Nanobody mutations at a helical surface of a Lacrimispora protein

The nanobody covers a mostly helical surface of a phosphoenolpyruvate-utilizing N-terminal domain-containing protein from Lacrimispora sp., where leucines, methionines and aromatic residues lie among polar and charged groups. All structures and binding outcomes described here are computed, and none comes from an experiment.

Target sequence: MMRGTSASAGIGIGKAVVVEETELKIKKETIADPEAEKVRFQAAVKQAIEETEVLAKDLATRVGPKEAEILNGHLLLFSDMFLMGEIENIIAGESVNSEYAIENVCNTYADTFASMGDELMQQRATDMRDIKTRMQKILMGVSSVDIAALPEGSVIVAKDLTPSMTA

Starting nanobody (VHH): DVQLQESGGGLVQAGGSLRLSCAASGSLSSFDYVGWWRQAPGKEREFVARINRGGDTKLADSVKGRFTISIDSAENTLALQMNRLKPEDTAVYYCFAAGFTVYWGQGTQVTVSS

This is the structural model for those sequences.
């Protein structure tokens, strides 16, 4: 309750931060230099790892270690040489942009997990979709909320995606 | 670093049978699920079958009753028995092992002639 902002101990006060969900539109594009595109992909993965490490440490401190477990799982996925290698193979083998190669591989992995028929694997499917989106946002230059940079005590409120992002 | 290698693909007439094998460099029992996906030319990969550590199986509706999945623990191999094959079963078949992430083999071609 906002009235609690004047209260002392025992009242949870946080500044609401509105997070704008950005809809990504991934197109398959032919690229001229697959080796350069692989370097671009590898740079995005490195950035995703660095950002996720910061977020995991901050989240563990601010909320708790269980919440950080998801992000630690994402770090393991970003560091998985086989998964990353499959993406690179599509970039090189089909001469396509990283955003498409990521979409293709990560959706395949997510669908595989979802096909197993249990709740743990559904969580892994979700993790795969989350890392897909994180890498794609980095590659496309889409801003993400940096939870580590938020003022202490912030409360995150998600908004609907704006329809104009597809125009 | 698990490496998966498929074998047993080939050309077969409709109504025939094939048995695919997948050999793994590491223990297949260390994964939650092992199984098969396939990809026909111009199509997305399609789930075929999987088996968990407890021996529980799941098959896609399109192959249920015709395909059987099994693990030979002594040989550390995964098998897919494919009976009553149809031209629609023509695809590259990929072995996979799923735990925290998924490992895939390089695939083996199965071609079913009408």
């Amino acid at each position: 309750m906002m009235r609690g902002t004047s209260a002392s101990a025992g009242i949870g006060i946080g500044k609401a931060v509105v997070v704008e969900e950005t809809e990504l539109k991934i197109k398959k594009e032919t690229i001229a230099d697959p080796e350069a595109e692989k370097v671009r992909f590898q740079a995005a993965v490195k950035q995703a790892i660095e950002e996720t490490e910061v977020l995991a440490k901050d989240l563990a401190t601010r909320v708790g270690p269980k919440e950080a477990e998801i992000l630690n799982g994402h770090l393991l996925l970003f560091s998985d040489m086989f998964l990353m290698g499959e993406i690179e193979n599509i970039i090189a083998g089909e001469s396509v942009n990283s955003e498409y190669a990521i979409e293709n591989v990560c959706n395949t992995y997510a669908d595989t997990f979802a096909s197993m028929g249990d709740e743990l694997m559904q969580q892994r499917a979700t993790d795969m979709r989350d890392i897909k989106t994180r890498m794609q946002k980095i590659l496309m230059g889409v801003s993400s909320v940096d939870i580590a940079a938020l003022p202490e005590g912030s409360v995150i409120v998600a908004k609907d995606l704006t329809p104009s992002m597809t125009a | 670093d698990v490496q998966l290698q498929e074998s047993g693909g080939g050309l077969v007439q409709a109504g025939g049978s094939l048995r695919l094998s997948c050999a793994a460099s590491g223990s297949l029992s260390s994964f939650d699920y092992v199984g098969w996906w396939r990809q026909a030319p111009g199509k997305e990969r399609e789930f075929v079958a999987r088996i968990n550590r407890g021996g529980d199986t799941k098959l896609a509706d399109s192959v249920k009753g015709r395909f059987t999945i099994s693990i030979d623990s002594a040989e550390n191999t995964l098998a897919l028995q494919m009976n009553r094959l149809k031209p629609e079963d023509t695809a590259v078949y990929y072995c996979f092992a799923a735990g925290f992430t998924v490992y895939w083999g390089q695939g083996t071609q199965v071609t079913v002639s009408s």

Numbering is sequential along each chain and follows no antibody scheme. Initially, CDR3 lies against target residues including Leu76, Leu77, Phe82 and Tyr109. CDR1 meets target Met121 and Arg124, CDR2 hydrogen-bonds to the target backbone at Ser115 and Met116, and the framework contacts target Thr112 and its neighbours. Each trial is made from, and compared with, the best design so far, called the template.

Trial 1. R50K + F100T underperforms severely in silico. In the template, binder Arg50 hydrogen-bonds to the backbone of target Met116, and binder Phe100 lies against target Gly73, Leu76 and Leu77. The mutant cannot be placed reliably, so its contacts are unknown, and either mutation could be responsible.

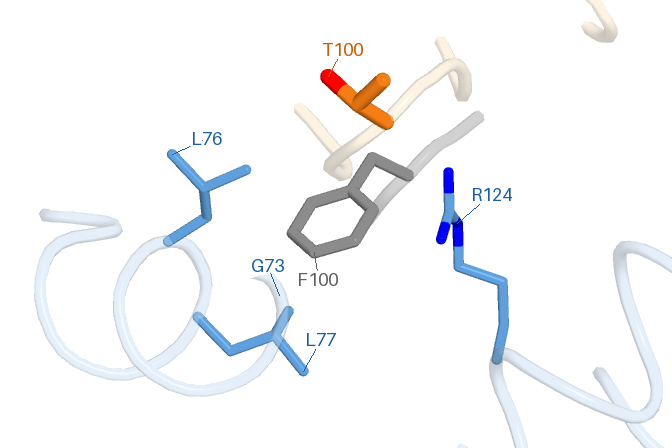
F100T, with the old side chain in gray, the new one in orange, and target Gly73, Leu76, Leu77 and Arg124 in blue. In every panel, a dashed line is a polar contact in that particular model; a bond that most other predictions lack is treated as absent in the text.

Trial 2. T101I + V102I is predicted to bind more tightly and becomes the template. Binder residue 101 exchanges target Asp80 for Phe82 and Tyr109. Binder Ile102 keeps the valine's contacts with target Tyr109 and Phe113 and adds Thr112. More hydrocarbon plausibly suits this aromatic patch, although the two contributions cannot be separated.

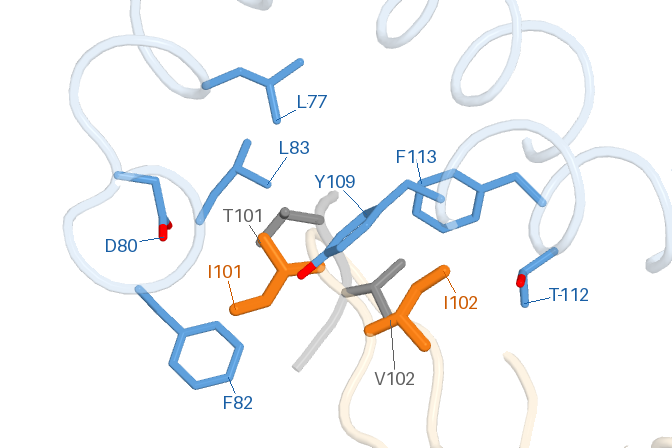
T101I + V102I with target Asp80, Phe82, Tyr109, Thr112 and Phe113.

Trial 3. For D32Y + R50L, the predicted effect is strongly negative. The mutations remove the charge that pairs binder Asp32 with target Arg124 and the group through which binder Arg50 hydrogen-bonds to target Met116. Either loss may matter, but no dependable complex emerges to show the new contacts.

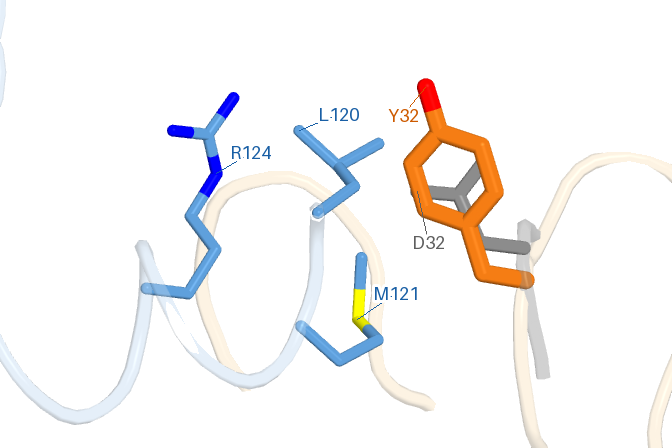
D32Y beside target Leu120, Met121 and Arg124.

Trial 4. Y33A outperforms the template by a wide margin in silico and is carried forward. Binder Tyr33 contacts target Met116, Asp118 and Met121 and hydrogen-bonds to Asp118, whereas alanine retains only Met121. Binder Trp37 gains target Ser115. The ring may crowd this part of the target at a cost that outweighs its contacts.

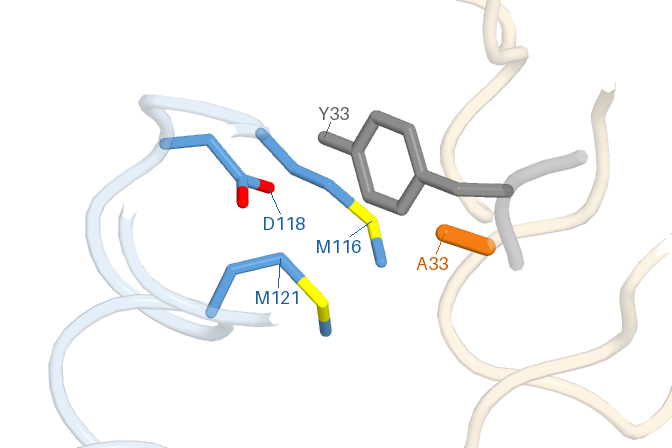
Y33A with target Met116, Asp118 and Met121.

Trial 5. F96P + G99A is predicted to bind much more weakly. Binder Phe96 rests on target Met116, while proline makes no lasting contact. Binder Ala99 gains a backbone hydrogen bond to target Arg124, but binder Ala33 loses target Met121. Proline may also distort the base of CDR3, though its effect is not isolated.

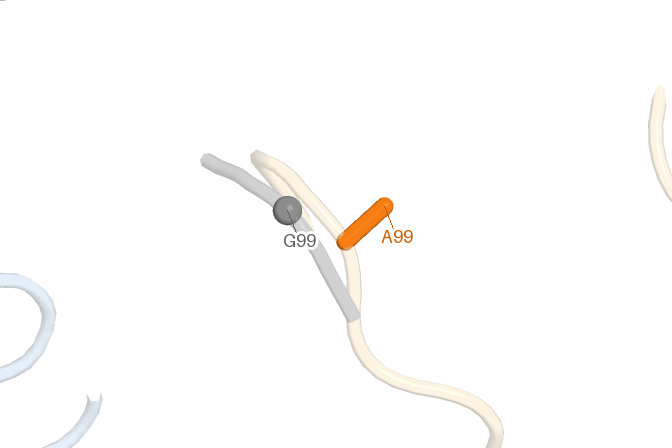
G99A, with no target residue near enough to be drawn.

Trial 6. D32T + A33Y underperforms markedly in silico. Binder Thr32 keeps target Met121 but lacks the aspartate's contact with Leu120 and salt bridge to Arg124. Binder Tyr33 recovers its earlier contacts, including the hydrogen bond to target Asp118. Given trial 4, the returning ring probably accounts for some of the decline.

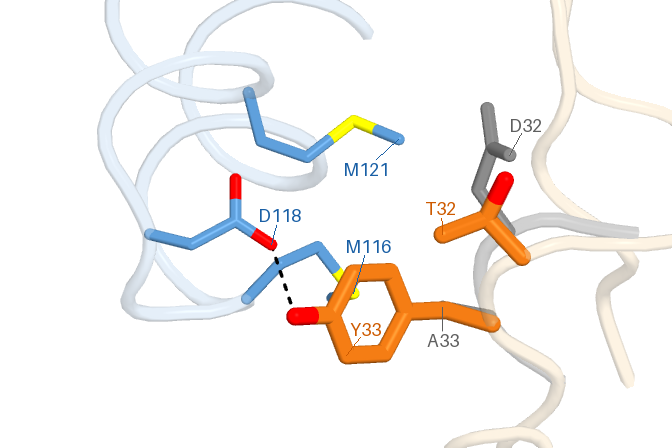
D32T + A33Y near target Met116, Asp118 and Met121, with the old binder laid onto the new pose.

Trial 7. A98L + I102Y has a large negative predicted effect. In the template, binder Ala98 grazes target Phe113 and Met121, and binder Ile102 sits against target Tyr109, Thr112 and Phe113. The mutant's position on the target is uncertain, perhaps because one or both enlarged side chains lack room.

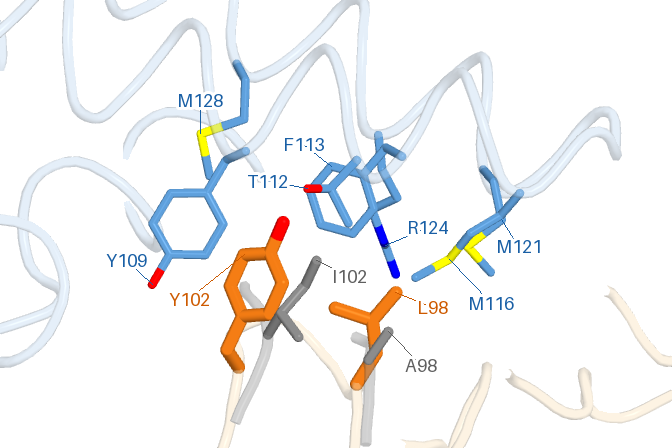
A98L + I102Y among target Tyr109, Thr112, Phe113 and Met121.

Trial 8. With G99D + Y103I, the nanobody is predicted to bind far more weakly. Binder Asp99, like the glycine, only brushes target Phe113 and Arg124, and binder residue 103 loses its faint contact with target Asp80. The damage may be indirect, since binder Ile101 no longer packs against target Phe82, Leu83 and Tyr109.

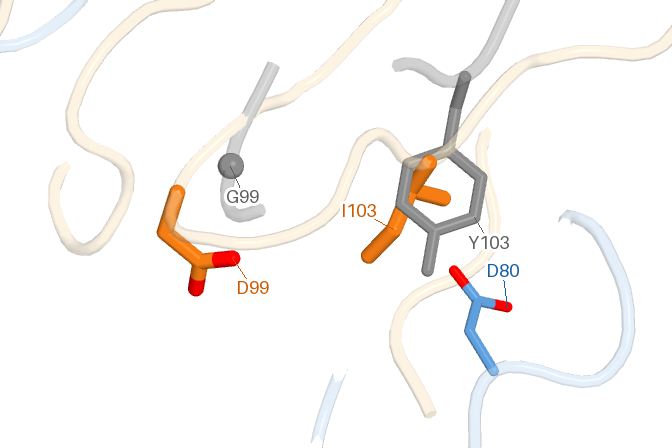
G99D + Y103I with target Asp80.

Trial 9. G99S + Y103F underperforms in silico. Binder Ser99 remains at the edge of target Phe113 and Arg124, while binder Phe103 lacks the tyrosine's marginal contact with target Asp80. These small differences do not readily explain the result.

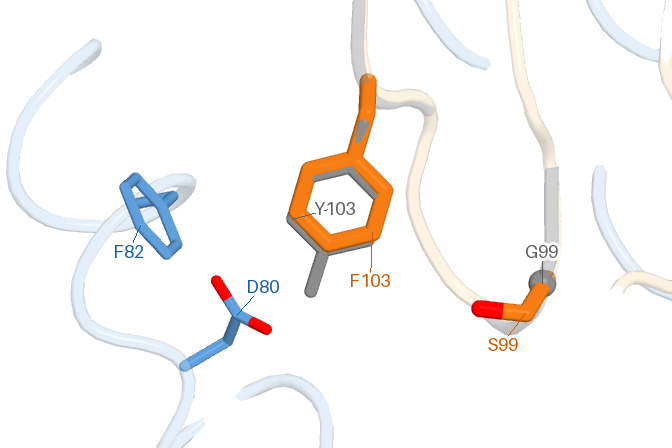
G99S + Y103F with target Asp80 and Phe82.

Trial 10. The predicted effect of I101Y is negative. Tyrosine keeps the isoleucine's contacts with target Phe82, Leu83 and Tyr109, adds Asp80 and hydrogen-bonds to Tyr109. However, binder Phe100 loses target Leu76 and gains Asp127, suggesting that the larger side chain alters how CDR3 sits.

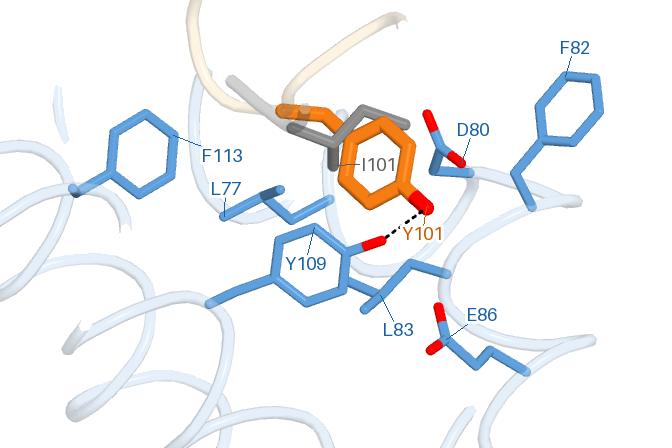
I101Y among target Asp80, Phe82, Leu83 and Tyr109.

Trial 11. A33V + F100Y has a positive predicted effect and becomes the template. Both positions keep their partners: binder Val33 touches target Met121, and binder Tyr100 covers target Gly73, Leu76, Leu77 and Arg124. Binder Arg50 gains a hydrogen bond to the backbone of target Gly117, while binder Asp32 loses its salt bridge. Slightly larger side chains may fill the same sites better, but neither mutation can be credited alone.

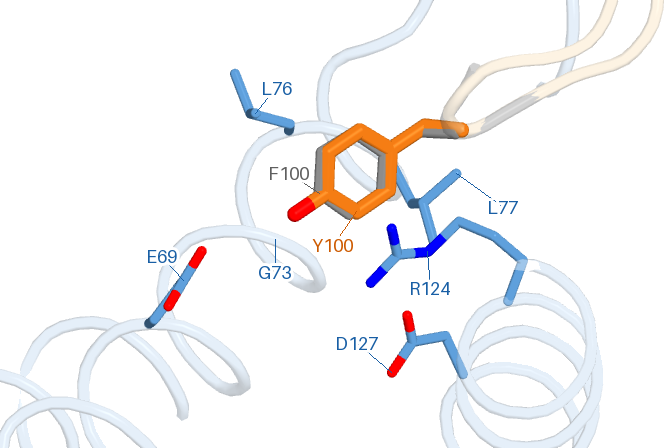
F100Y with target Gly73, Leu76, Leu77 and Arg124.

Trial 12. R50T + I102L is predicted to bind much more weakly. Binder Leu102 packs against the same target residues as isoleucine. Binder Thr50, however, loses the arginine's hydrogen bonds to the target backbone at Met116 and Gly117, and binder Asn52 loses its bond to target Asp118. This points toward CDR2 without clearing the leucine.

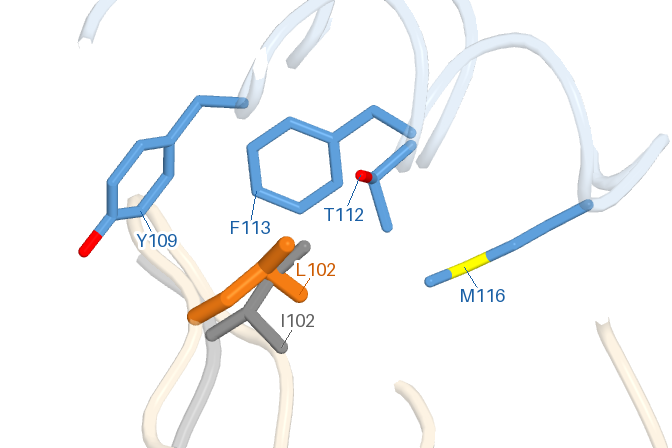
I102L beside target Tyr109, Thr112, Phe113 and Met116.

Trial 13. Y100S underperforms heavily in silico. Where tyrosine covers target Gly73, Leu76, Leu77 and Arg124, serine makes only glancing contacts. A helical glycine flanked by leucines offers a shallow nonpolar hollow, which a ring probably fills much better than a small polar group.

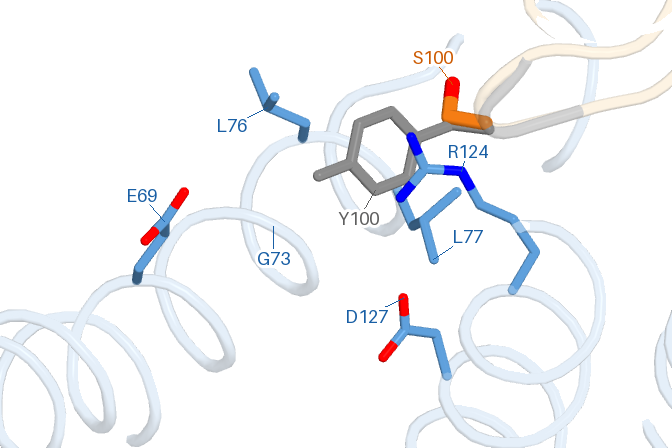
Y100S with target Gly73, Leu76, Leu77 and Arg124.

Trial 14. For G99S + I101R, the predicted effect is strongly negative. Binder residue 99 keeps its faint contacts. Binder Arg101 forms a salt bridge with target Asp80 and retains Phe82, but gives up Leu83 and Tyr109. The charge pair may not repay the lost nonpolar packing, though the serine could also contribute.

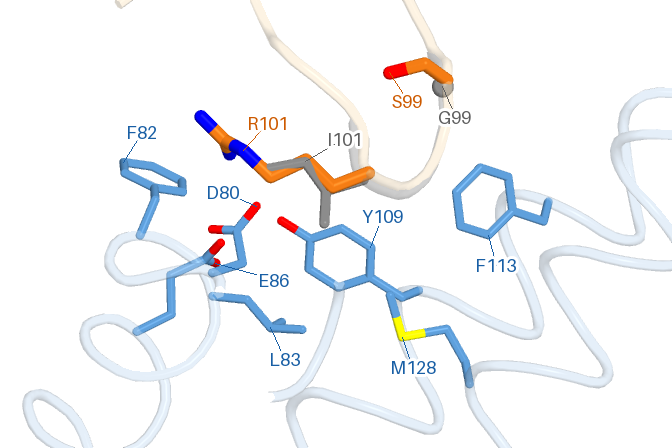
G99S + I101R with target Asp80, Phe82, Leu83 and Tyr109.

Trial 15. I101Y, now on the template from trial 11, is predicted to bind far more weakly. Tyrosine again keeps the isoleucine's partners and adds target Asp80 and a hydrogen bond to target Tyr109. This time no contacts change elsewhere, so the shift in trial 10 is not a general explanation, and the contacts leave the decline unexplained.

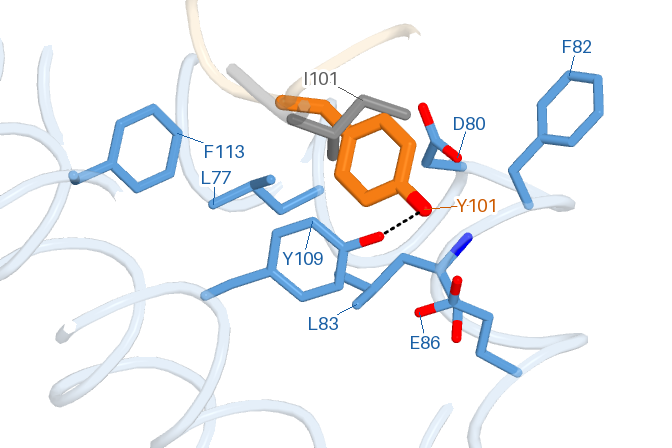
I101Y beside target Asp80, Phe82, Leu83 and Tyr109.

Trial 16. V33F + Y100N underperforms substantially in silico. Binder Phe33 extends beyond target Met121 to Met116 and Asp118, and CDR2 loses hydrogen bonds to target Gly117 and Asp118. Binder Asn100 trades the ring's packing for a hydrogen bond to target Arg124. Trials 4 and 13 suggest that both mutations are costly.

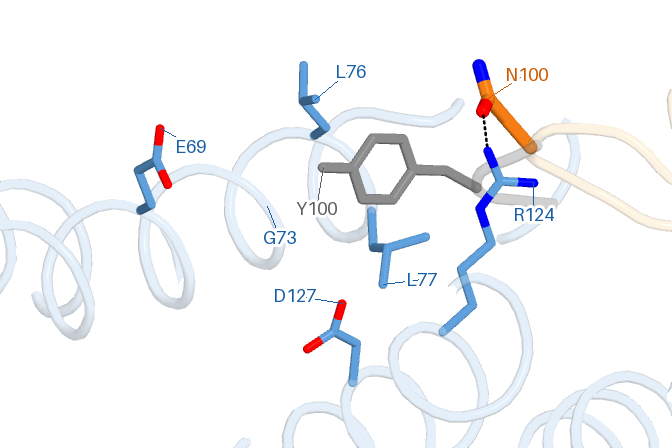
Y100N with target Gly73, Leu76, Leu77 and Arg124.

Trial 17. N52S + K58Q has a large negative predicted effect. Binder Ser52 lacks the asparagine's hydrogen bond to target Asp118, and binder Gln58 only skims target Met116, whereas lysine rests on Gly117. Binder Arg50 also loses its bonds to the target backbone, suggesting that these CDR2 contacts support one another.

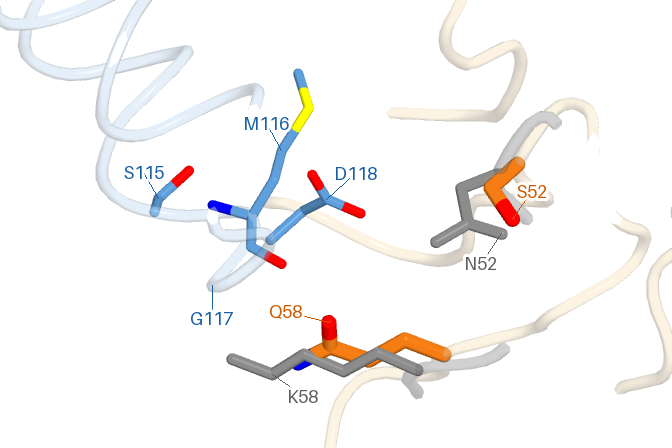
N52S + K58Q with target Ser115, Met116, Gly117 and Asp118.

The best design overall is the template from trial 11, which differs from the start by Y33V + F100Y + T101I + V102I. It is predicted to bind much more tightly than the starting nanobody, and its interface is modelled with confidence.

Final sequence: DVQLQESGGGLVQAGGSLRLSCAASGSLSSFDVVGWWRQAPGKEREFVARINRGGDTKLADSVKGRFTISIDSAENTLALQMNRLKPEDTAVYYCFAAGYIIYWGQGTQVTVSS

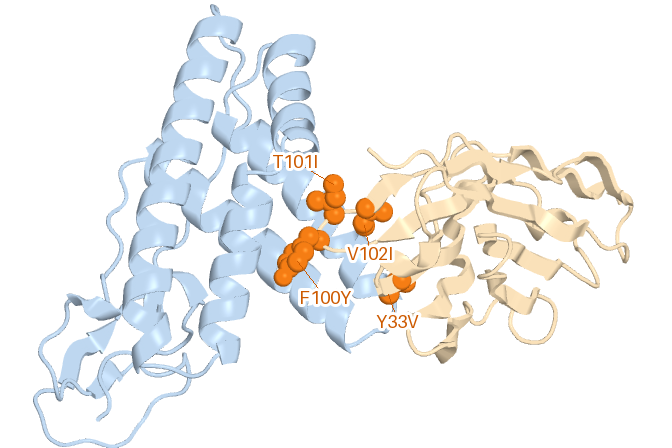
The final complex, with the target in pale blue, the binder in pale orange and side chains that differ from the start as orange spheres.

Against this target, the predictions favor a largely nonpolar CDR3 core at binder positions 100 to 102. Position 100 suits an aromatic ring over target Gly73, Leu76, Leu77 and Arg124. Isoleucine suits binder position 101, against target Phe82, Leu83 and Tyr109, and binder position 102, against target Tyr109, Thr112 and Phe113. Binder position 33 does best with a small nonpolar side chain beside target Met121. In CDR2, the predictions favor keeping the polar Arg50, Asn52 and Lys58 along target Met116 to Asp118. They also favor keeping binder Asp32, Phe96, Ala98 and Gly99, although the evidence for these residues, CDR2 and position 102 comes only from paired mutations.

The changes to avoid in the binder are an aromatic ring at 33, a small polar residue at 100, and tyrosine or probably arginine at 101. An added hydrogen bond or salt bridge is a poor guide on this surface, since several designs gain one and are still predicted to bind more weakly.